The target is phosphoglycerate mutase from Actinomycetes, possibly one domain of it: MAFTRLHLVRHGEQDPASDHAPEGGLSPRGREQAERLGRRLSNTPFAAIHHSPLARAAQTADLVAAHLGPVPRHACDHVTDRTPVPSPARRGDYPERWLSWLDDVPRDERDEDAKALRTAVEHFGATDDQDRNELLITHNFVIGWFVRHVLDAPEWRWIGLNLDNCALTVVEWDSSRPPRLITFNESVS

The starting binder is an antibody Fv: VH: QVQLQQSGAELVKPGASVKLSCKASGYTFTINFMHWVKQRPGQGLEWIGEIYPSLDDTNYNQIFEGKATLTVDKSSTTAYLQLSSLTSEDSAVYYCARSQLGIGAMDYWGQGTSVTVSS VL: DIVMTQSPSSLTVTAGEKVTMTCKSSQSLLSSFSKKNYLTWYQQIPGQPPKLLIYWASTRDSGVPDRFTGSGSGTDFTLTISSVQAEDLAVYYCQNTYSDPLTFGVGTKLELK

Folding the sequences together gives this model.
Amino acid sequence: MAFTRLHLVRHGEQDPASDHAPEGGLSPRGREQAERLGRRLSNTPFAAIHHSPLARAAQTADLVAAHLGPVPRHACDHVTDRTPVPSPARRGDYPERWLSWLDDVPRDERDEDAKALRTAVEHFGATDDQDRNELLITHNFVIGWFVRHVLDAPEWRWIGLNLDNCALTVVEWDSSRPPRLITFNESVS
Amino acid sequence: QVQLQQSGAELVKPGASVKLSCKASGYTFTINFMHWVKQRPGQGLEWIGEIYPSLDDTNYNQIFEGKATLTVDKSSTTAYLQLSSLTSEDSAVYYCARSQLGIGAMDYWGQGTSVTVSS
Amino acid sequence: DIVMTQSPSSLTVTAGEKVTMTCKSSQSLLSSFSKKNYLTWYQQIPGQPPKLLIYWASTRDSGVPDRFTGSGSGTDFTLTISSVQAEDLAVYYCQNTYSDPLTFGVGTKLELK
Repeated sequence: MAFTRLHLVRHGEQDPASDHAPEGGLSPRGREQAERLGRRLSNTPFAAIHHSPLARAAQTADLVAAHLGPVPRHACDHVTDRTPVPSPARRGDYPERWLSWLDDVPRDERDEDAKALRTAVEHFGATDDQDRNELLITHNFVIGWFVRHVLDAPEWRWIGLNLDNCALTVVEWDSSRPPRLITFNESVS
Repeated sequence: QVQLQQSGAELVKPGASVKLSCKASGYTFTINFMHWVKQRPGQGLEWIGEIYPSLDDTNYNQIFEGKATLTVDKSSTTAYLQLSSLTSEDSAVYYCARSQLGIGAMDYWGQGTSVTVSS
Repeated sequence: DIVMTQSPSSLTVTAGEKVTMTCKSSQSLLSSFSKKNYLTWYQQIPGQPPKLLIYWASTRDSGVPDRFTGSGSGTDFTLTISSVQAEDLAVYYCQNTYSDPLTFGVGTKLELK
């Protein structure tokens, strides 16, 4: 049985003038971050590049892809910038002090019971007969969820994981052993 | 350019059902919310509900639960509002409107569909 | 449900005048998570659908003239038109875009003398 290695990247710095609007693109510094990341990844044979559909993630993917040769690229709706929040039935999975914070997550940014993220984890965590590297360019809380999942941490522990723009986090599935965190928040200089 | 094109006016009898359509173009349909809003003649605006097409997630204003059903056809980028058990109180203009994730405001509106319930 | 109270119900003004109207919500619309107020303003010209003016309490939508200014936070919000034009004759609605259901105010009607 072979491994699947998922390379998780938080998009480059967004243009501050866009104030986090979904159509807002990368700042000049964000573009530099993506270029450096592309060079860092240029010798990794990726099966595909996946990215959040938001402009900042798609632009990061474009800049990185320029360094990788011909690799398929896919937008993935399930890894857009939404926040895991508990349904009423799952509130007990979270310490009370965090529930009031989560209740204040904007209504349209909520991923109730991590429904979208659980689907993404099932998809990207599949293994087959060959070693595979996948690249996923996404958002802070999404990467935190993946790390929480591979460490089998409590439901709420995606809280407290923070990723830098264009930093690299690598997780791995292998049917012969527990999922592994290989690298966390590696800055690319 | 974003466009929301709604179906034509409906004249219907009490107790019947009607299904209104809203054809979207000029943006990524699956990752933007579609809302429906009711406006009775000479009155203000009333939110019916929303649908997020990528996940088929719906949220309804509770006063429309049992009255309204929101659906989408992703392949035709069309949203639907079905109204059941029509009464004269359902006579109104019905708007579809888009919102973007994170902003939450309805930034593009259809032209409206007039529904008249007449005995 | 969050109740949205707009005042006054109508205004009659002279072209070029400054106009201020208010919107009060029964609960705070400020998210401590995003640091934004989810209060939205729309303009509805008679016979037309509503048009977005301002979101996040103070951010003008693309193409909205600078004479429209939104302000306020928490429960108290204002819309100001610095110099009213003839094309500004409309009903102005505020809306809670913070939590379900997404309730509207009853509107403020703007008329010219």

Binder residues carry H: or L: for heavy or light chain, target residues have no prefix, and numbering is sequential along each chain. All structures and binding effects here are computed predictions, not experimental results.

The site is largely acidic and spans the target stretches D19 to E23, A75 to T83 and W101 to E109, along with P53 and F141. At the start, CDR-H1 and CDR-H2 gather around D77, while CDR-H3 reaches P22, R82 and D108. CDR-L1 meets D19 and the W101 to P106 stretch, and H:E50 and L:D100 form salt bridges with R107. Each trial edits the best design so far, called the parent sequence.

Trial 1 makes L:S99I and L:D100E, and scores far below the parent sequence. L:I99 only grazes R107, as the serine does, and the longer L:E100 keeps the salt bridge to R107 while adding packing. These contacts do not explain the drop.

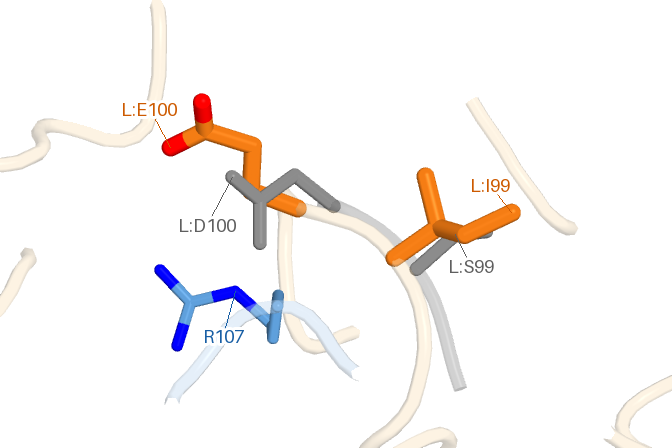
L:S99I and L:D100E near R107, with old side chains in gray, new ones in orange and target residues in blue. Each close-up shows one of several predicted models, with close polar atoms joined by dashes; a bond that most other predictions lack is treated as absent in the text.

Trial 2 pairs H:S54N with H:D57F and ranks far worse. In the parent sequence, H:S54 hydrogen-bonds to D77 and H:D57 forms a salt bridge with K115. The variant cannot be placed reliably on the target. Phenylalanine cannot pair with a charge and asparagine may crowd D77, so either edit could be responsible.

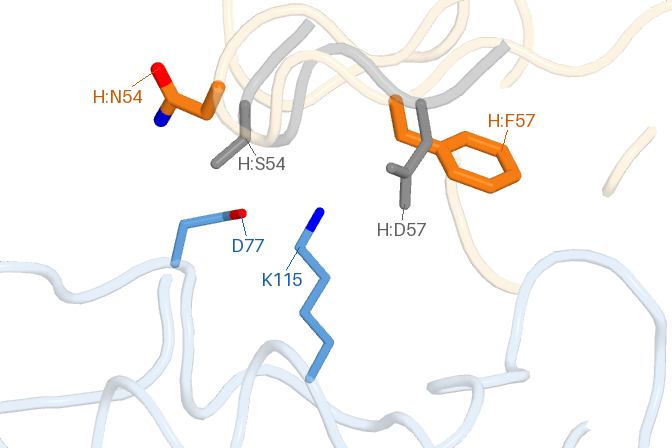
H:S54N and H:D57F with D77 and K115.

With L:K36R and L:Y98F, trial 3 is much less likely to bind, by the model. The arginine keeps the positive charge but gives up the lysine's salt bridge with D19 and merely brushes H20. L:F98 rests against D104 without the hydroxyl to hydrogen-bond to it. The bonds from H:T30 to D77 and H:D57 to K115 also go, so these conservative edits together cost polar contacts on both chains.

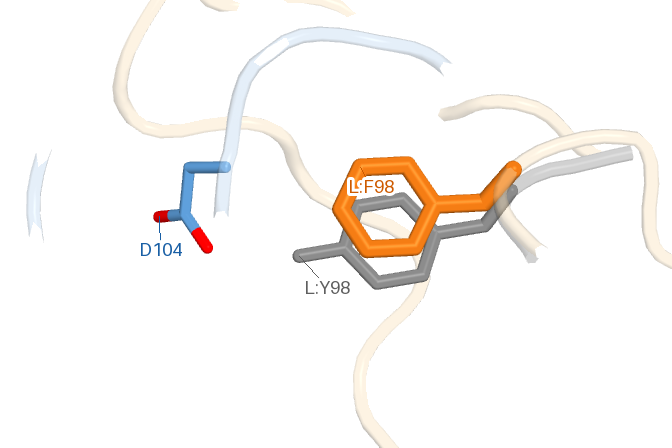
L:Y98F beside D104.

Trial 4, H:L101F with L:S99K, scores above the parent sequence, and both edits are carried forward. Where the leucine packs against R82, the broader ring lies across T80, D81, D108 and E109. L:K99 only skims D103 and R107, though its charge may suit the acidic surroundings. H:Y52 gains a hydrogen bond to D77, while the H:T30 and H:D57 bonds and the packing of H:Q100 on P22 disappear. The ring's wider coverage is a plausible source of the gain, but is not tested alone.

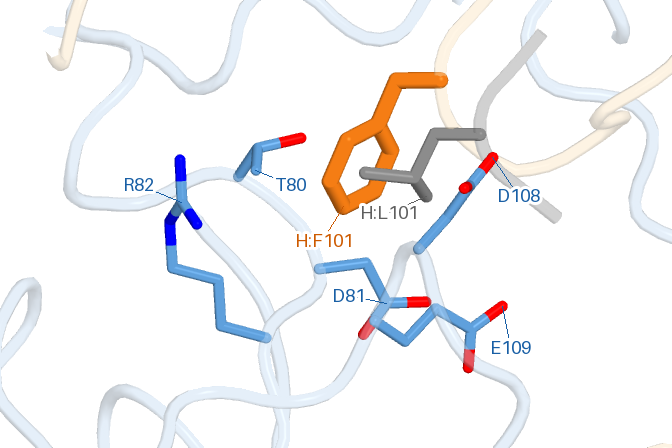
H:L101F among T80, D81, R82, D108 and E109.

In trial 5, H:I103S and L:S34P rank far worse, and no dependable binding arrangement emerges. Serine offers little of the nonpolar surface that H:I103 lays against P22. L:S34 has only slight contact with P106, but proline restricts the backbone and could reshape CDR-L1.

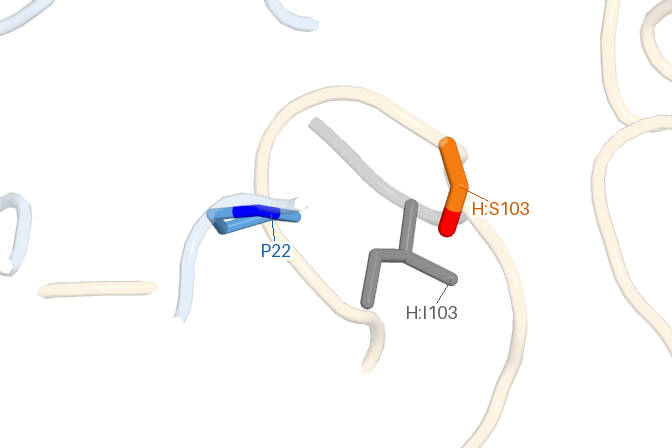
H:I103S next to P22.

L:S32Y and L:F33I, in trial 6, are predicted to destabilize the complex greatly. L:F33 spreads over T83, W101, D104, V105, P106 and F141, whereas the smaller isoleucine reaches only W101 and V105. L:Y32 loses the serine's hydrogen bond to D104. The binder shifts, and L:S31 lets go of the D104 backbone. This mostly hydrophobic patch seems to need a ring, although the tyrosine may share the blame.

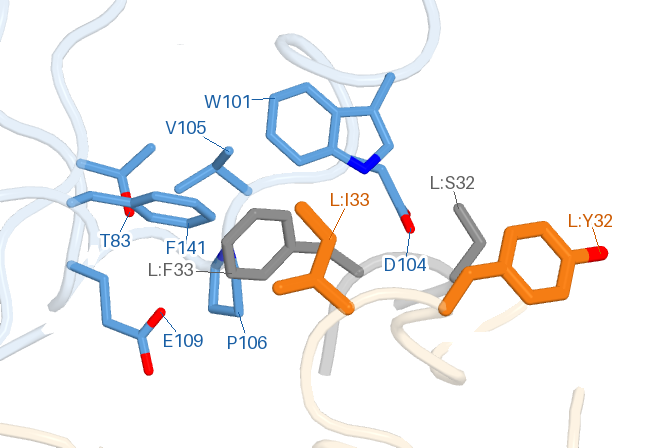
L:S32Y and L:F33I with T83, W101, D104, V105, P106, E109 and F141.

Trial 7 introduces H:I31F and L:D100Y and ranks better, so both join the parent sequence. H:F31 keeps the packing against P53 and D77 and extends it to A75. L:Y100 trades the salt bridge with R107 for packing, a role that suits an aromatic ring beside arginine. R107 gains backbone hydrogen bonds from H:G104 and L:Y98, and L:Y98 also settles against P106. The L:D100 salt bridge thus appears dispensable, with H:E50 still supplying a countercharge.

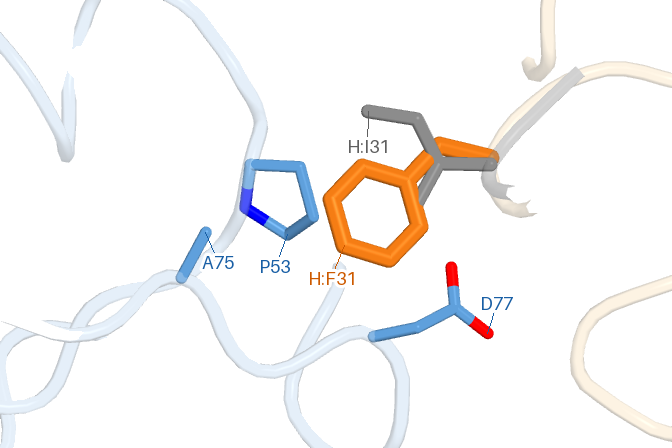
H:I31F with P53, A75 and D77.

Trial 8 combines H:S54R with L:F33Y and falls far below the parent sequence in score, with no trustworthy placement. Arginine could in principle pair with D77, but may be too long for the serine's close contact. Tyrosine keeps the ring at L:33 while bringing a hydroxyl to a largely nonpolar patch. This trial alone cannot separate the two.

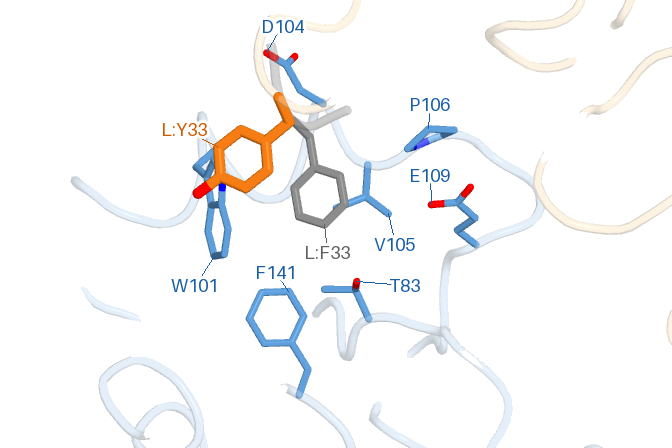
L:F33Y laid onto the parent sequence's pose, with T83, W101, D104, V105, P106, E109 and F141.

By the model, L:S32Y and L:Y100Q make trial 9 less likely to bind. L:Y32 bonds to D104 through its backbone in place of the serine side chain. L:Q100 hardly reaches R107, and the backbone bonds to R107 and the P106 packing gained in trial 7 vanish. That reversal suggests the L:Y100 ring helps organize this region.

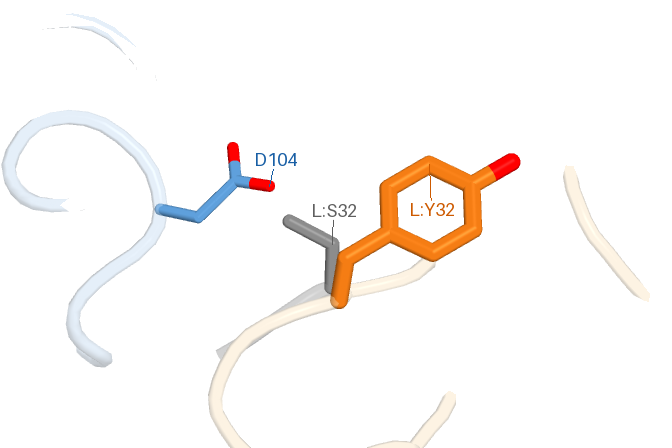
L:S32Y beside D104.

Trial 10 makes L:Y100R and L:L102F, which rank far worse. Both original residues pack against R107, but the binder now sits differently and neither replacement keeps a stable target contact. Repulsion between the arginines and crowding by the phenylalanine are both plausible causes.

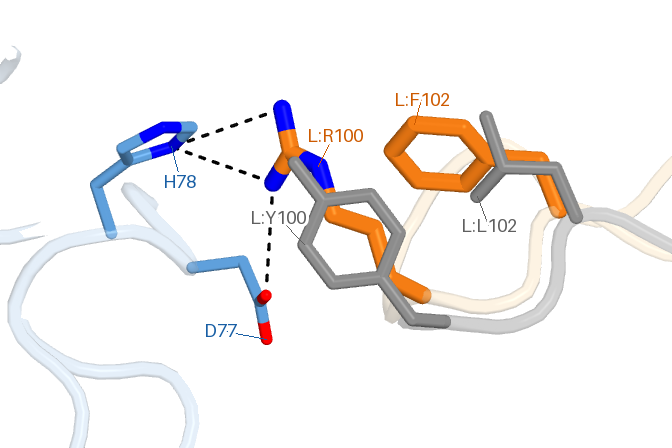
L:Y100R and L:L102F with D77 and H78, the parent sequence laid onto the new pose.

Trial 11, L:S32A with L:F33Y, scores about level with the parent sequence and is not kept. L:A32 packs against D104 and bonds to it through the backbone, so the serine hydroxyl looks optional. L:Y33 preserves the phenylalanine's packing and adds a hydrogen bond to T83. Since tyrosine is tolerated here, H:S54R becomes the likelier cause of the drop in trial 8.

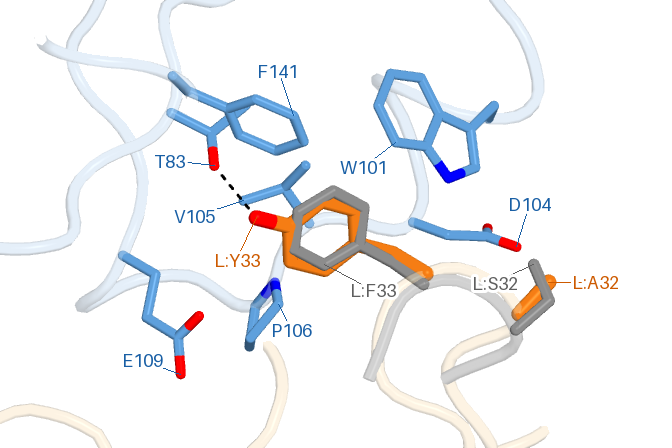
L:S32A and L:F33Y with T83, W101, D104, V105, P106, E109 and F141.

For trial 12, H:G104E and L:L102F are predicted to destabilize the complex severely, leaving its arrangement uncertain. H:G104 approaches R107 closely enough for a backbone hydrogen bond, and a glutamate would add bulk and negative charge near D108 and E109. L:L102F, which replaces a leucine packed against R107, also features in trial 10 and is equally suspect.

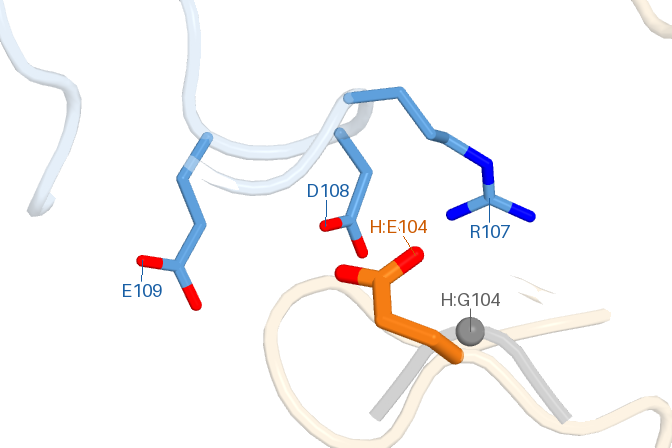
H:G104E laid onto the parent sequence's pose, with R107, D108 and E109.

Trial 13 tests L:F33Q and L:K36H and scores far lower, with no convincing fit to the target. Glutamine puts a polar group where the ring covers W101, V105 and F141. Histidine, shorter than lysine and mostly uncharged, is unlikely to keep both the salt bridge with D19 and the hydrogen bond to its backbone.

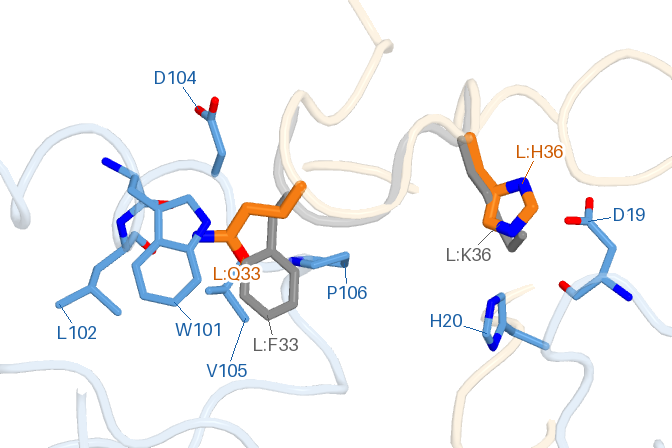
L:F33Q and L:K36H laid onto the parent sequence's pose, with D19, H20, W101, L102, D104, V105 and P106.

H:I103L and L:S34R, in trial 14, are predicted to stabilize the complex, and both are retained. The leucine packs against P22 as the isoleucine does. While L:S34 only grazes P106, the arginine forms salt bridges with D81 and E109, hydrogen-bonds to H20, and packs against H20, P106 and E109. A long, positive side chain reaching these acids is the likelier source of the gain, though the edits are not separated.

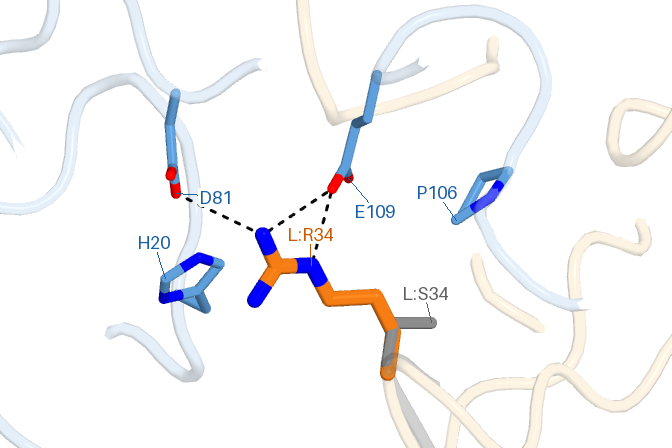
L:S34R among H20, D81, P106 and E109.

Trial 15 makes H:F31L and H:S54A, and ranks worse than the parent sequence. The leucine keeps P53 and D77 but no longer reaches A75. The alanine still packs against D77 but cannot hydrogen-bond to it. Either loss could account for the decline.

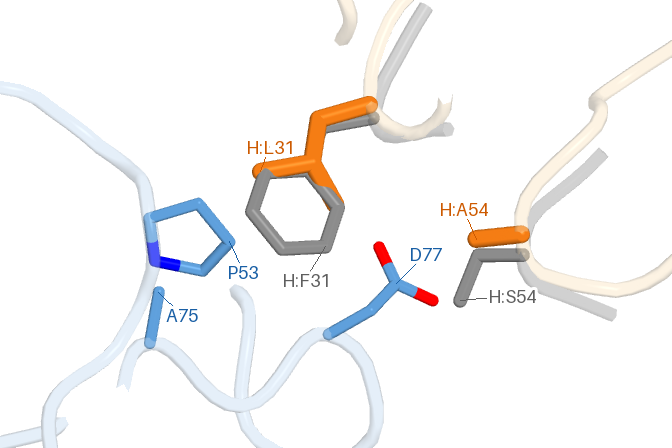
H:F31L and H:S54A with P53, A75 and D77.

The best design overall comes from trial 14 and ranks far better than the start, with a confidently predicted interface. It carries H:I31F, H:L101F, H:I103L, L:S34R, L:S99K and L:D100Y.

Its sequence is: VH: QVQLQQSGAELVKPGASVKLSCKASGYTFTFNFMHWVKQRPGQGLEWIGEIYPSLDDTNYNQIFEGKATLTVDKSSTTAYLQLSSLTSEDSAVYYCARSQFGLGAMDYWGQGTSVTVSS VL: DIVMTQSPSSLTVTAGEKVTMTCKSSQSLLSSFRKKNYLTWYQQIPGQPPKLLIYWASTRDSGVPDRFTGSGSGTDFTLTISSVQAEDLAVYYCQNTYKYPLTFGVGTKLELK

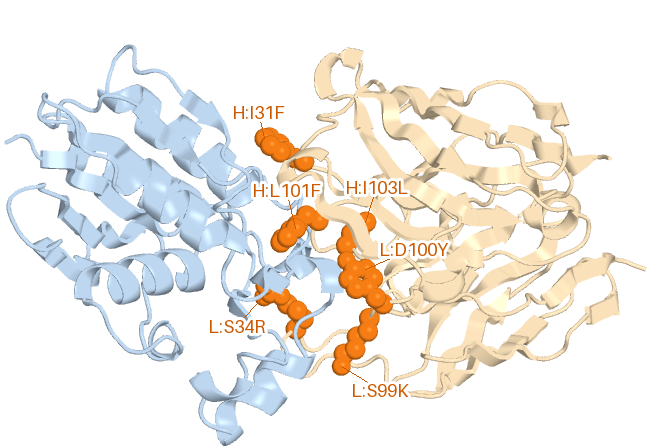
The whole final complex, with the target in pale blue, the binder in pale orange and side chains that differ from the start as orange spheres.

For this target, the predictions favor aromatic rings at several points: H:31 over P53, A75 and D77, H:101 across T80 to R82, D108 and E109, and L:100 against R107. The W101, V105 and F141 patch suits phenylalanine or tyrosine at L:33, while P22 suits leucine or isoleucine at H:103.

They also favor well-placed positive charges and hydrogen bonds: arginine at L:34 for D81 and E109, lysine at L:36 for D19, serine at H:54 beside H:Y52 for D77, and tyrosine at L:98 for D104. L:K99 bonds to the D103 backbone in the final model, and H:E50 remains the acidic partner of R107.

Because every edit comes in a pair, the cautions are inferences. The predictions argue against losing the ring at L:33, replacing L:K36, or adding bulk at H:54, H:104, L:32 or L:102. They also discourage serine at H:103, proline at L:34 and arginine at L:100, where it would face R107.